The target is the FAD assembly factor SdhE: MSEQNLNAEEHIRRLRWHCRRGIKEVEVLLVPFFEERYTQLNPQDQQRFELLLEQHDVDMFEWFTHRSKPEDPDLAHIVSLVLSRVGS

The starting design is an 80-residue minibinder: SRKEFERRKKRALRKARRVLRIVLKNATKEQARKFKELIRKLEKAETEDEYDKYMMESYILAYNFLGMDPNELFDMLLAQ

A model of the two together, with the target as the first chain:
């Protein structure tokens, strides 16, 4: 097994773990988006998703339920991508 | 408990069906079809994880299709 493949698998496992959250309404959006879309994202959007995972659960809950908007344009972009998986 | 889960799901389905009536009057037939399908998934949910997922997806679709006040739709999500 190549070192690059092992590192990529380890990175994916770590991100999958980080998608687990204390607020279920946040987790149920992050997990399916990660499993279905993450590897298909361009590198910039992958970085945006990783940035999103560093945010607090309460902030994400408010963004996903439209009770507030992220001030950071990169966060606003990835929040809109996460929501778009559900449908338009 | 299972009984509490089923009571909560029953209340949520009543609210979702009220939202569906609004979707039927105010949105496209394709949007109504998508919302009906999600209600069927919610109806068939057997675990808390499935319920939480389909409830949140229902909230998002209702917001997207109707442009309704988030506070009205938020009450559907957190069923009191």

The site on SdhE is a mostly helical surface where the nonpolar V28, L29, P32, L83 and V86 lie alongside E25, T65, R85 and the loop residues H66, G87 and S88. The binder meets it with helix 3, placing M56 and I60 against the nonpolar patch, while E57 forms a salt bridge with target R85 and N64 hydrogen-bonds to the backbone of target G87. All structures and binding effects described here, however plausible, are computed rather than measured. Each step edits the working design, meaning the best so far, and is compared with it.

In step 1, I60W/F65Q is a large setback for predicted binding. On helix 3 of the working design, I60 rests against target L29, L83 and V86, and F65 against target S88. The variant has no reliable placement on SdhE. Tryptophan may be too bulky for this patch, although the lost aromatic ring at 65 could also matter.

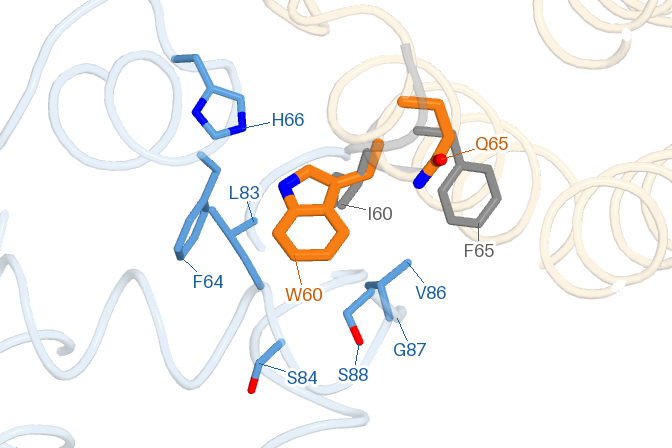
I60W/F65Q laid onto the earlier pose near target L83, V86 and S88, with old side chains gray, new ones orange and target residues blue. Here and below, any dashes link polar atoms that lie close in one sampled model; the discussion ignores those that don't recur across predictions.

In step 2, predicted binding deteriorates after K53Y/L77E. Binder K53, on helix 3, lies across target V28 and P32, whereas L77, on helix 4, has no lasting target contact. The variant's pose is uncertain. A rigid ring may fit less readily than lysine's flexible chain, or the new charge may disturb helix 4.

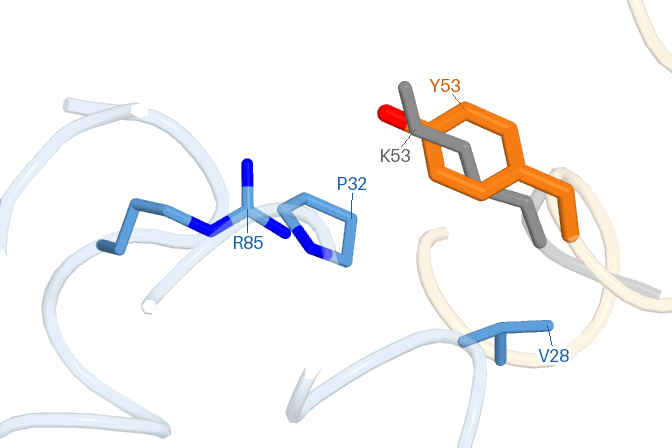
K53Y beside target V28, P32 and R85.

In step 3, Y63N/L77E makes for a worse predicted binder. Y63, on helix 3, leans on target H66, a contact that the shorter asparagine would probably struggle to keep. No dependable pose emerges, and because L77E is shared with the previous step, the loss cannot be assigned to position 63 alone.

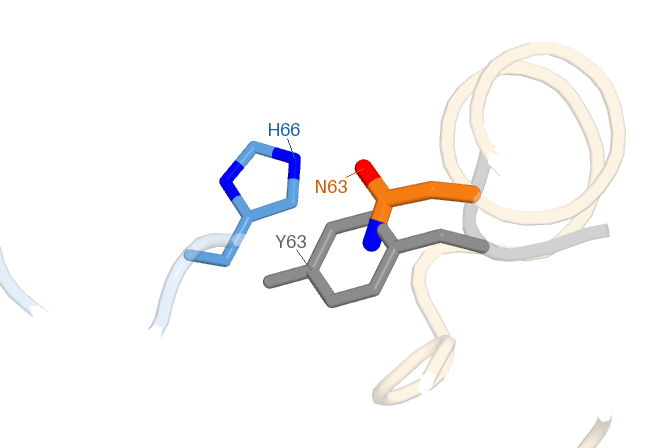
Y63N beside target H66.

In step 4, the binder carrying I60M/F74H is computed to bind far less favorably than the working design. A longer, more flexible chain replaces the branched one touching target L29, L83 and V86, and may fill that space poorly. Binder F74, on helix 4, has no persistent target contact at this stage. The new contacts remain unresolved.

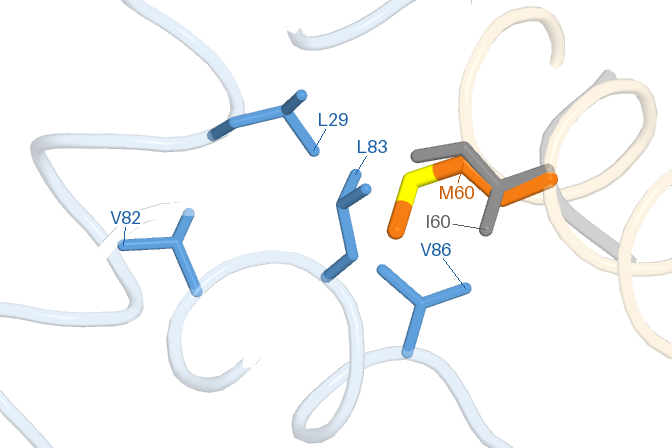
I60M laid onto the earlier pose, with target L29, V82, L83 and V86.

Step 5 is K53F/Y59R: modelled binding deteriorates sharply. These helix 3 edits replace the lysine against target V28 and P32 and the tyrosine against target T65. The variant cannot be placed with confidence, but trading a packed ring for a charged arginine is one plausible cost, and a ring at 53 another.

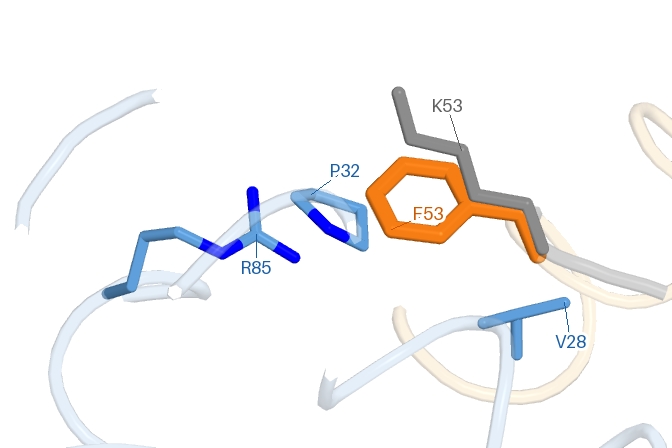
K53F laid onto the earlier pose, with target V28, P32 and R85.

In step 6, the N26K/I60V variant's predicted affinity increases greatly, and it becomes the working design. Binder position 26, on helix 1, makes no stable target contact before or after. V60 keeps isoleucine's partners, target L29, L83 and V86, while binder N64 gains a hydrogen bond to the backbone of target L83. Valine, one carbon smaller, may let helix 3 seat better, though a contribution from N26K is not excluded.

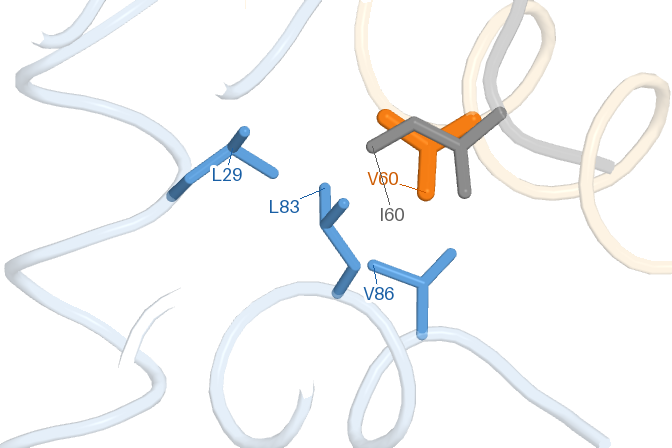
I60V beside target L29, L83 and V86.

In step 7, Y59W/D69Y is a long way backward in terms of predicted binding. In the working design, Y59 both touches target T65 and hydrogen-bonds to its backbone, while D69, in a binder loop, has no regular partner on SdhE. The variant lacks a trustworthy pose. Tryptophan is larger and has no hydroxyl, so it probably cannot reproduce tyrosine's bonding geometry.

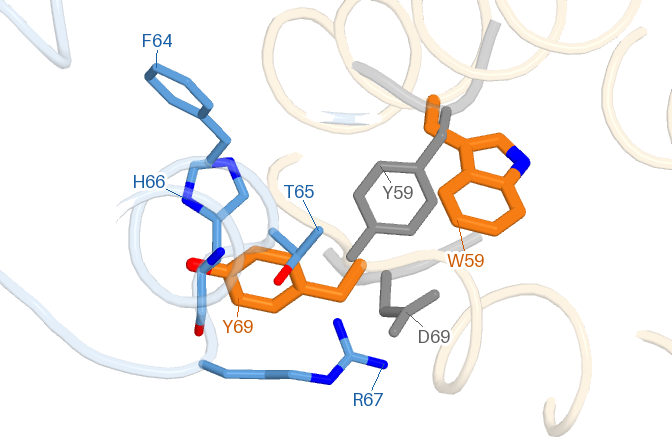
Y59W/D69Y laid onto the earlier pose, with target F64, T65, H66 and R67.

In step 8, computed binding falls steeply after Y59N/N64T. Both original helix 3 residues hydrogen-bond to the target backbone, Y59 at T65 and N64 at L83 and G87. Their replacements remain polar but have less reach, which may put those bonds out of range. No pose is firm enough to confirm this.

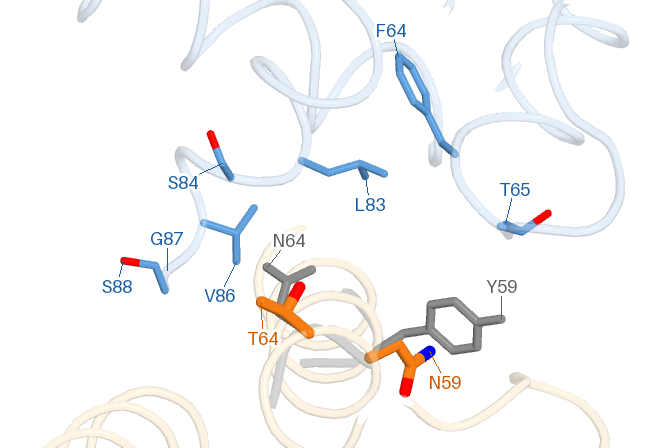
Y59N/N64T laid onto the earlier pose, near target T65, L83 and G87.

In step 9, M56I/V60I is expected to make a much worse binder. Binder M56 extends over target E25, V28 and L29, and V60 also touches that leucine. Branching near the backbone at 56 and the restored carbon at 60 could crowd this shared surface, although the variant's placement is undetermined.

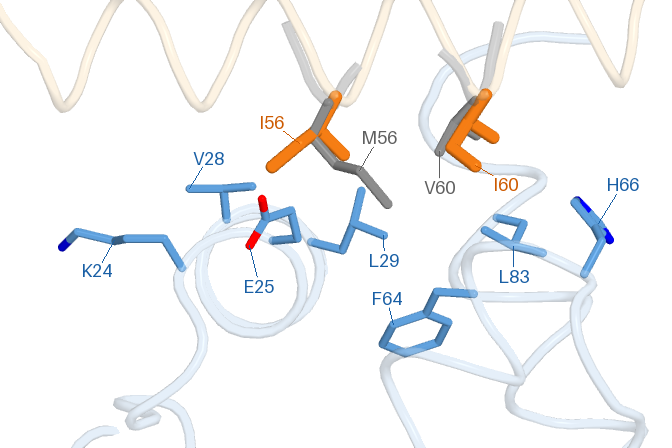
M56I/V60I laid onto the earlier pose, near target E25, V28, L29 and L83.

In step 10, the binder carrying V60I/Y63F compares very unfavorably with the working design in computed binding. The edits add a carbon against target L29, L83 and V86 and remove the hydroxyl from the ring on target H66. Despite such modest changes, no convincing pose remains. This fits a preference for valine at 60 without isolating it.

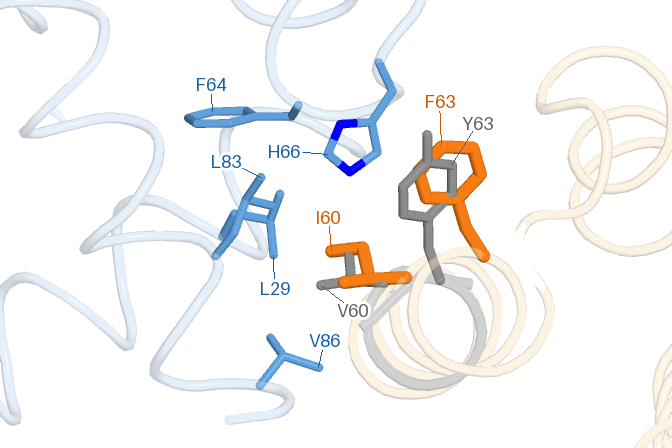
V60I/Y63F beside target L29, F64, H66, L83 and V86.

Step 11 is D52M/Q80D: predicted binding improves greatly, and both edits are carried forward. On helix 3, D52 only grazes target K24 and V28, whereas M52 settles against target E25. Binder K53 and P70 pick up contacts with target P32 and H66, respectively, although N64 loses its bond to target L83 and D49 comes near the like-charged target E27. The binder's terminal residue 80 has no steady contact in either form, so the likelier cause is better packing at 52 and removal of an acid near target E25.

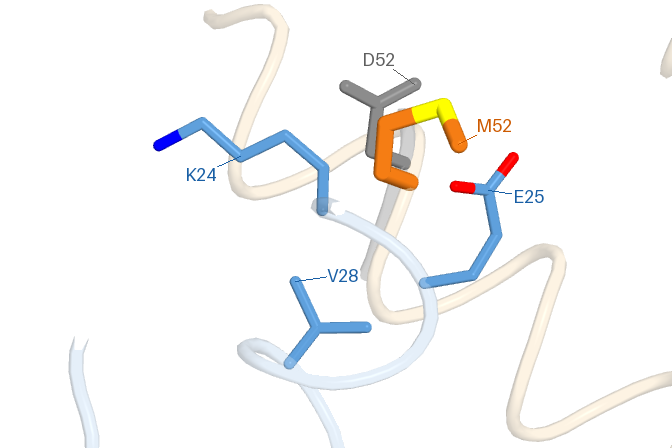
D52M beside target K24, E25 and V28.

In step 12, the M56V/Y63S variant's predicted affinity decreases greatly. Binder V56 retains methionine's partners, target E25, V28 and L29, but S63 hardly reaches target H66, on which tyrosine rests. Smaller side chains presumably bury less surface, and the disappearance of the close approach between binder D49 and target E27 does not compensate.

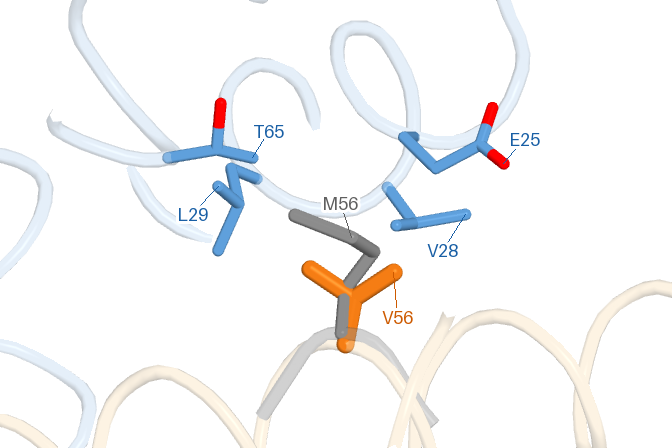
M56V beside target E25, V28, L29 and T65.

In step 13, M56W/F74E is a major setback for modelled binding. In the working design, F74 now lies against target F61, T65 and R67, so glutamate removes an aromatic contact from helix 4. Tryptophan may also overfill methionine's place beside target E25, V28 and L29. With no settled pose, either explanation remains possible.

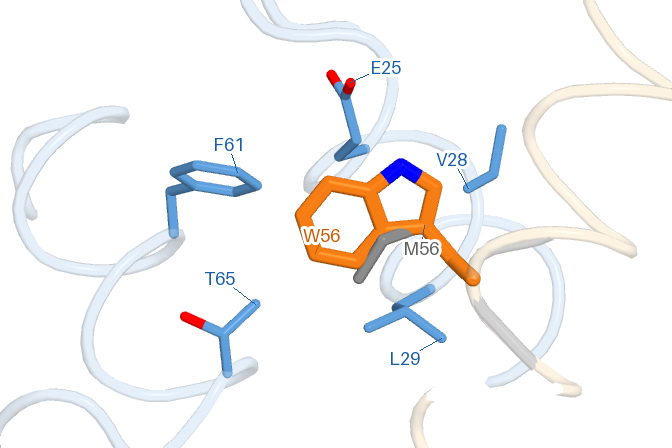
M56W laid onto the earlier pose, with target E25, V28, L29, F61 and T65.

In step 14, predicted binding deteriorates severely after V60W/Y63D. A large ring replaces the compact valine on target L29, L83 and V86, and a short acid replaces the ring on target H66. The variant's contacts are uncertain, but crowding at one position and lost packing at the other are both plausible.

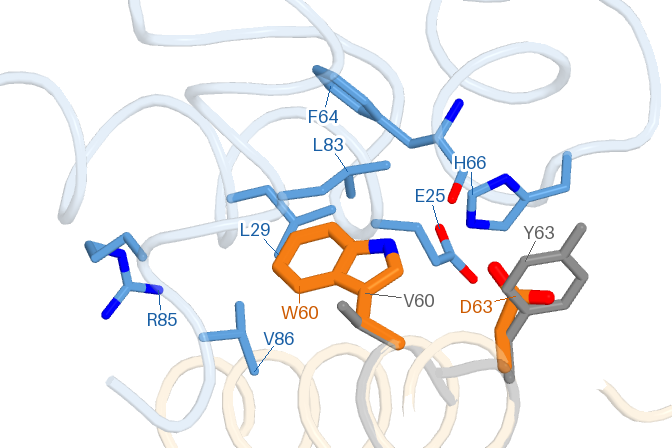
V60W/Y63D laid onto the earlier pose, near target L29, H66, L83 and V86.

In step 15, D49G/Y63F makes for a far weaker predicted binder, with no clear pose. D49, on helix 3, forms a salt bridge with target K24 despite lying near target E27. Glycine removes attraction and repulsion alike and may loosen the helix. The hydroxyl lost from binder Y63, whose partner is target H66, may contribute too.

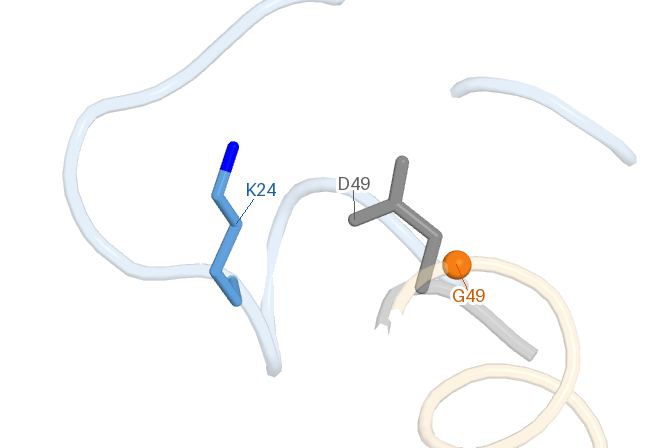
D49G beside target K24.

In step 16, the binder carrying M56H/P70H is computed to bind much less favorably, and in a different pose. Binder residue 56 leaves target E25, V28 and L29 for W17 and R20, hydrogen-bonding to the latter. Residue 70, on helix 4, leaves target H66 for R14 and H18, bonding to the R14 backbone. The polar rings apparently suit the original site poorly, and their new bonds do not make up for losing it.

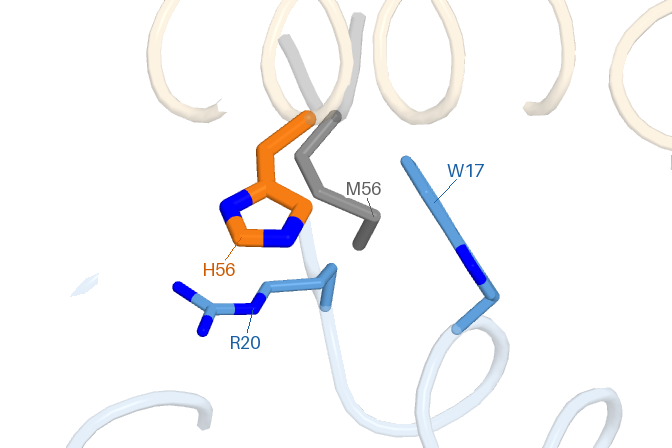
M56H with target W17 and R20, the old binder laid onto the new pose.

Step 17 is V60F/F74T: expected binding drops far below that of the working design. Phenylalanine adds bulk where valine meets target L29, L83 and V86, while threonine removes the ring lying against target F61, T65 and R67. No reliable pose results, and either change could spoil the fit.

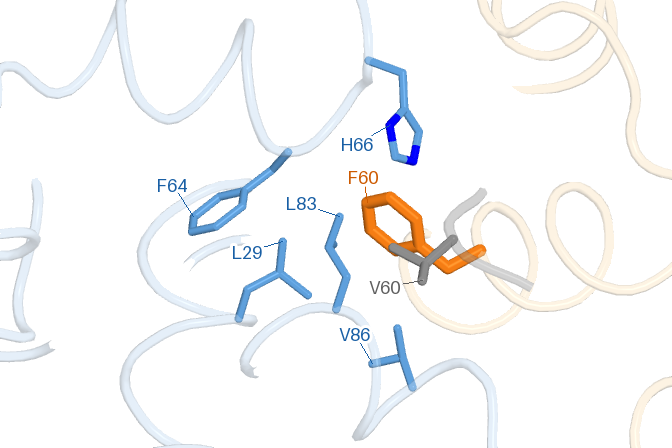
V60F beside target L29, F64, H66, L83 and V86.

In step 18, the E57I/V60E variant's predicted affinity decreases sharply. Binder E57 pairs with target R85 and touches target V86, and isoleucine cannot preserve the salt bridge. Glutamate at 60 would face the nonpolar target L29, L83 and V86, where burying a charge is probably costly. The variant's position on SdhE is unresolved.

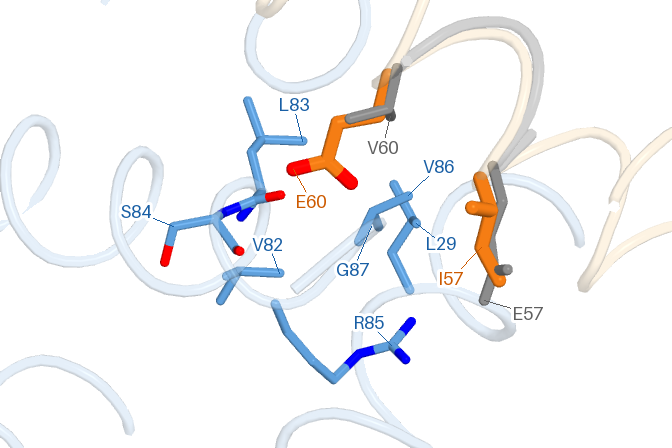
E57I/V60E laid onto the earlier pose, near target L29, L83, R85 and V86.

In step 19, M52Y/K53L is an improvement in predicted binding, and both edits are kept. Where binder M52 touches target E25, Y52 spans target K24, E25 and V28. L53 keeps lysine's contact with target V28 but not P32, and binder M56 now also reaches target F61. A broad ring next to an aliphatic leucine may cover this target helix more fully, though the two edits are not tested separately.

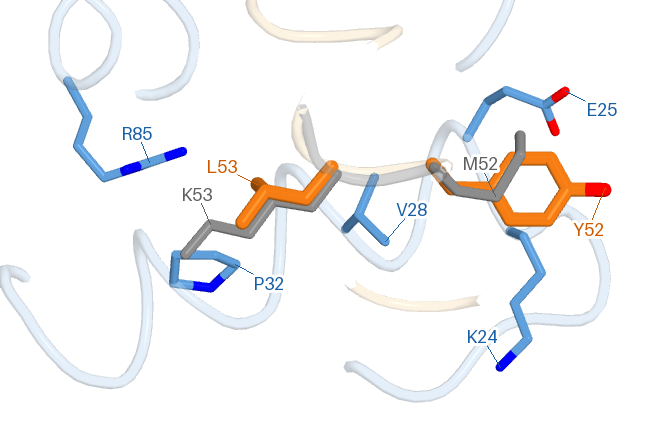
M52Y/K53L beside target K24, E25, V28, P32 and R85.

The best design overall carries N26K/D52Y/K53L/I60V/Q80D and is predicted to bind far better than the start: SRKEFERRKKRALRKARRVLRIVLKKATKEQARKFKELIRKLEKAETEDEYYLYMMESYVLAYNFLGMDPNELFDMLLAD

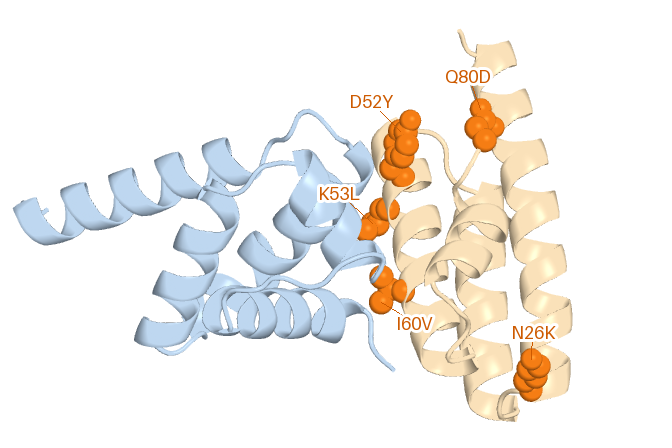
The final complex, with the target pale blue, the binder pale orange and side chains that differ from the start as orange spheres.

The predictions favor a binder that lays closely sized, largely nonpolar side chains along helix 3. They favor a small valine at 60, against target L83 and V86, and a flexible methionine at 56, across target E25, V28, L29 and F61. Beside these, the preferred pair is tyrosine at 52, covering target K24, E25 and V28, and leucine at 53. Binder Y63 and P70 rest on target H66, F74 covers target F61, T65 and R67, and binder L61 and F65 meet the target stretch from V86 to S88.

The favored design also keeps its polar anchors: salt bridges from binder D49 and E57 to target K24 and R85, and hydrogen bonds from binder Y59 and N64 to the target backbone at T65 and G87. N26K and Q80D accompany gains but have no demonstrated role at the interface.

Because the edits come in pairs, rules for single positions remain inferences. Within that limit, the predictions argue against larger or charged residues at binder position 60, branched or ring-bearing replacements at 56, and aromatic rings at 53. They likewise disfavor replacing the tyrosines at 59 and 63 or the phenylalanine at 74, or giving up either salt bridge.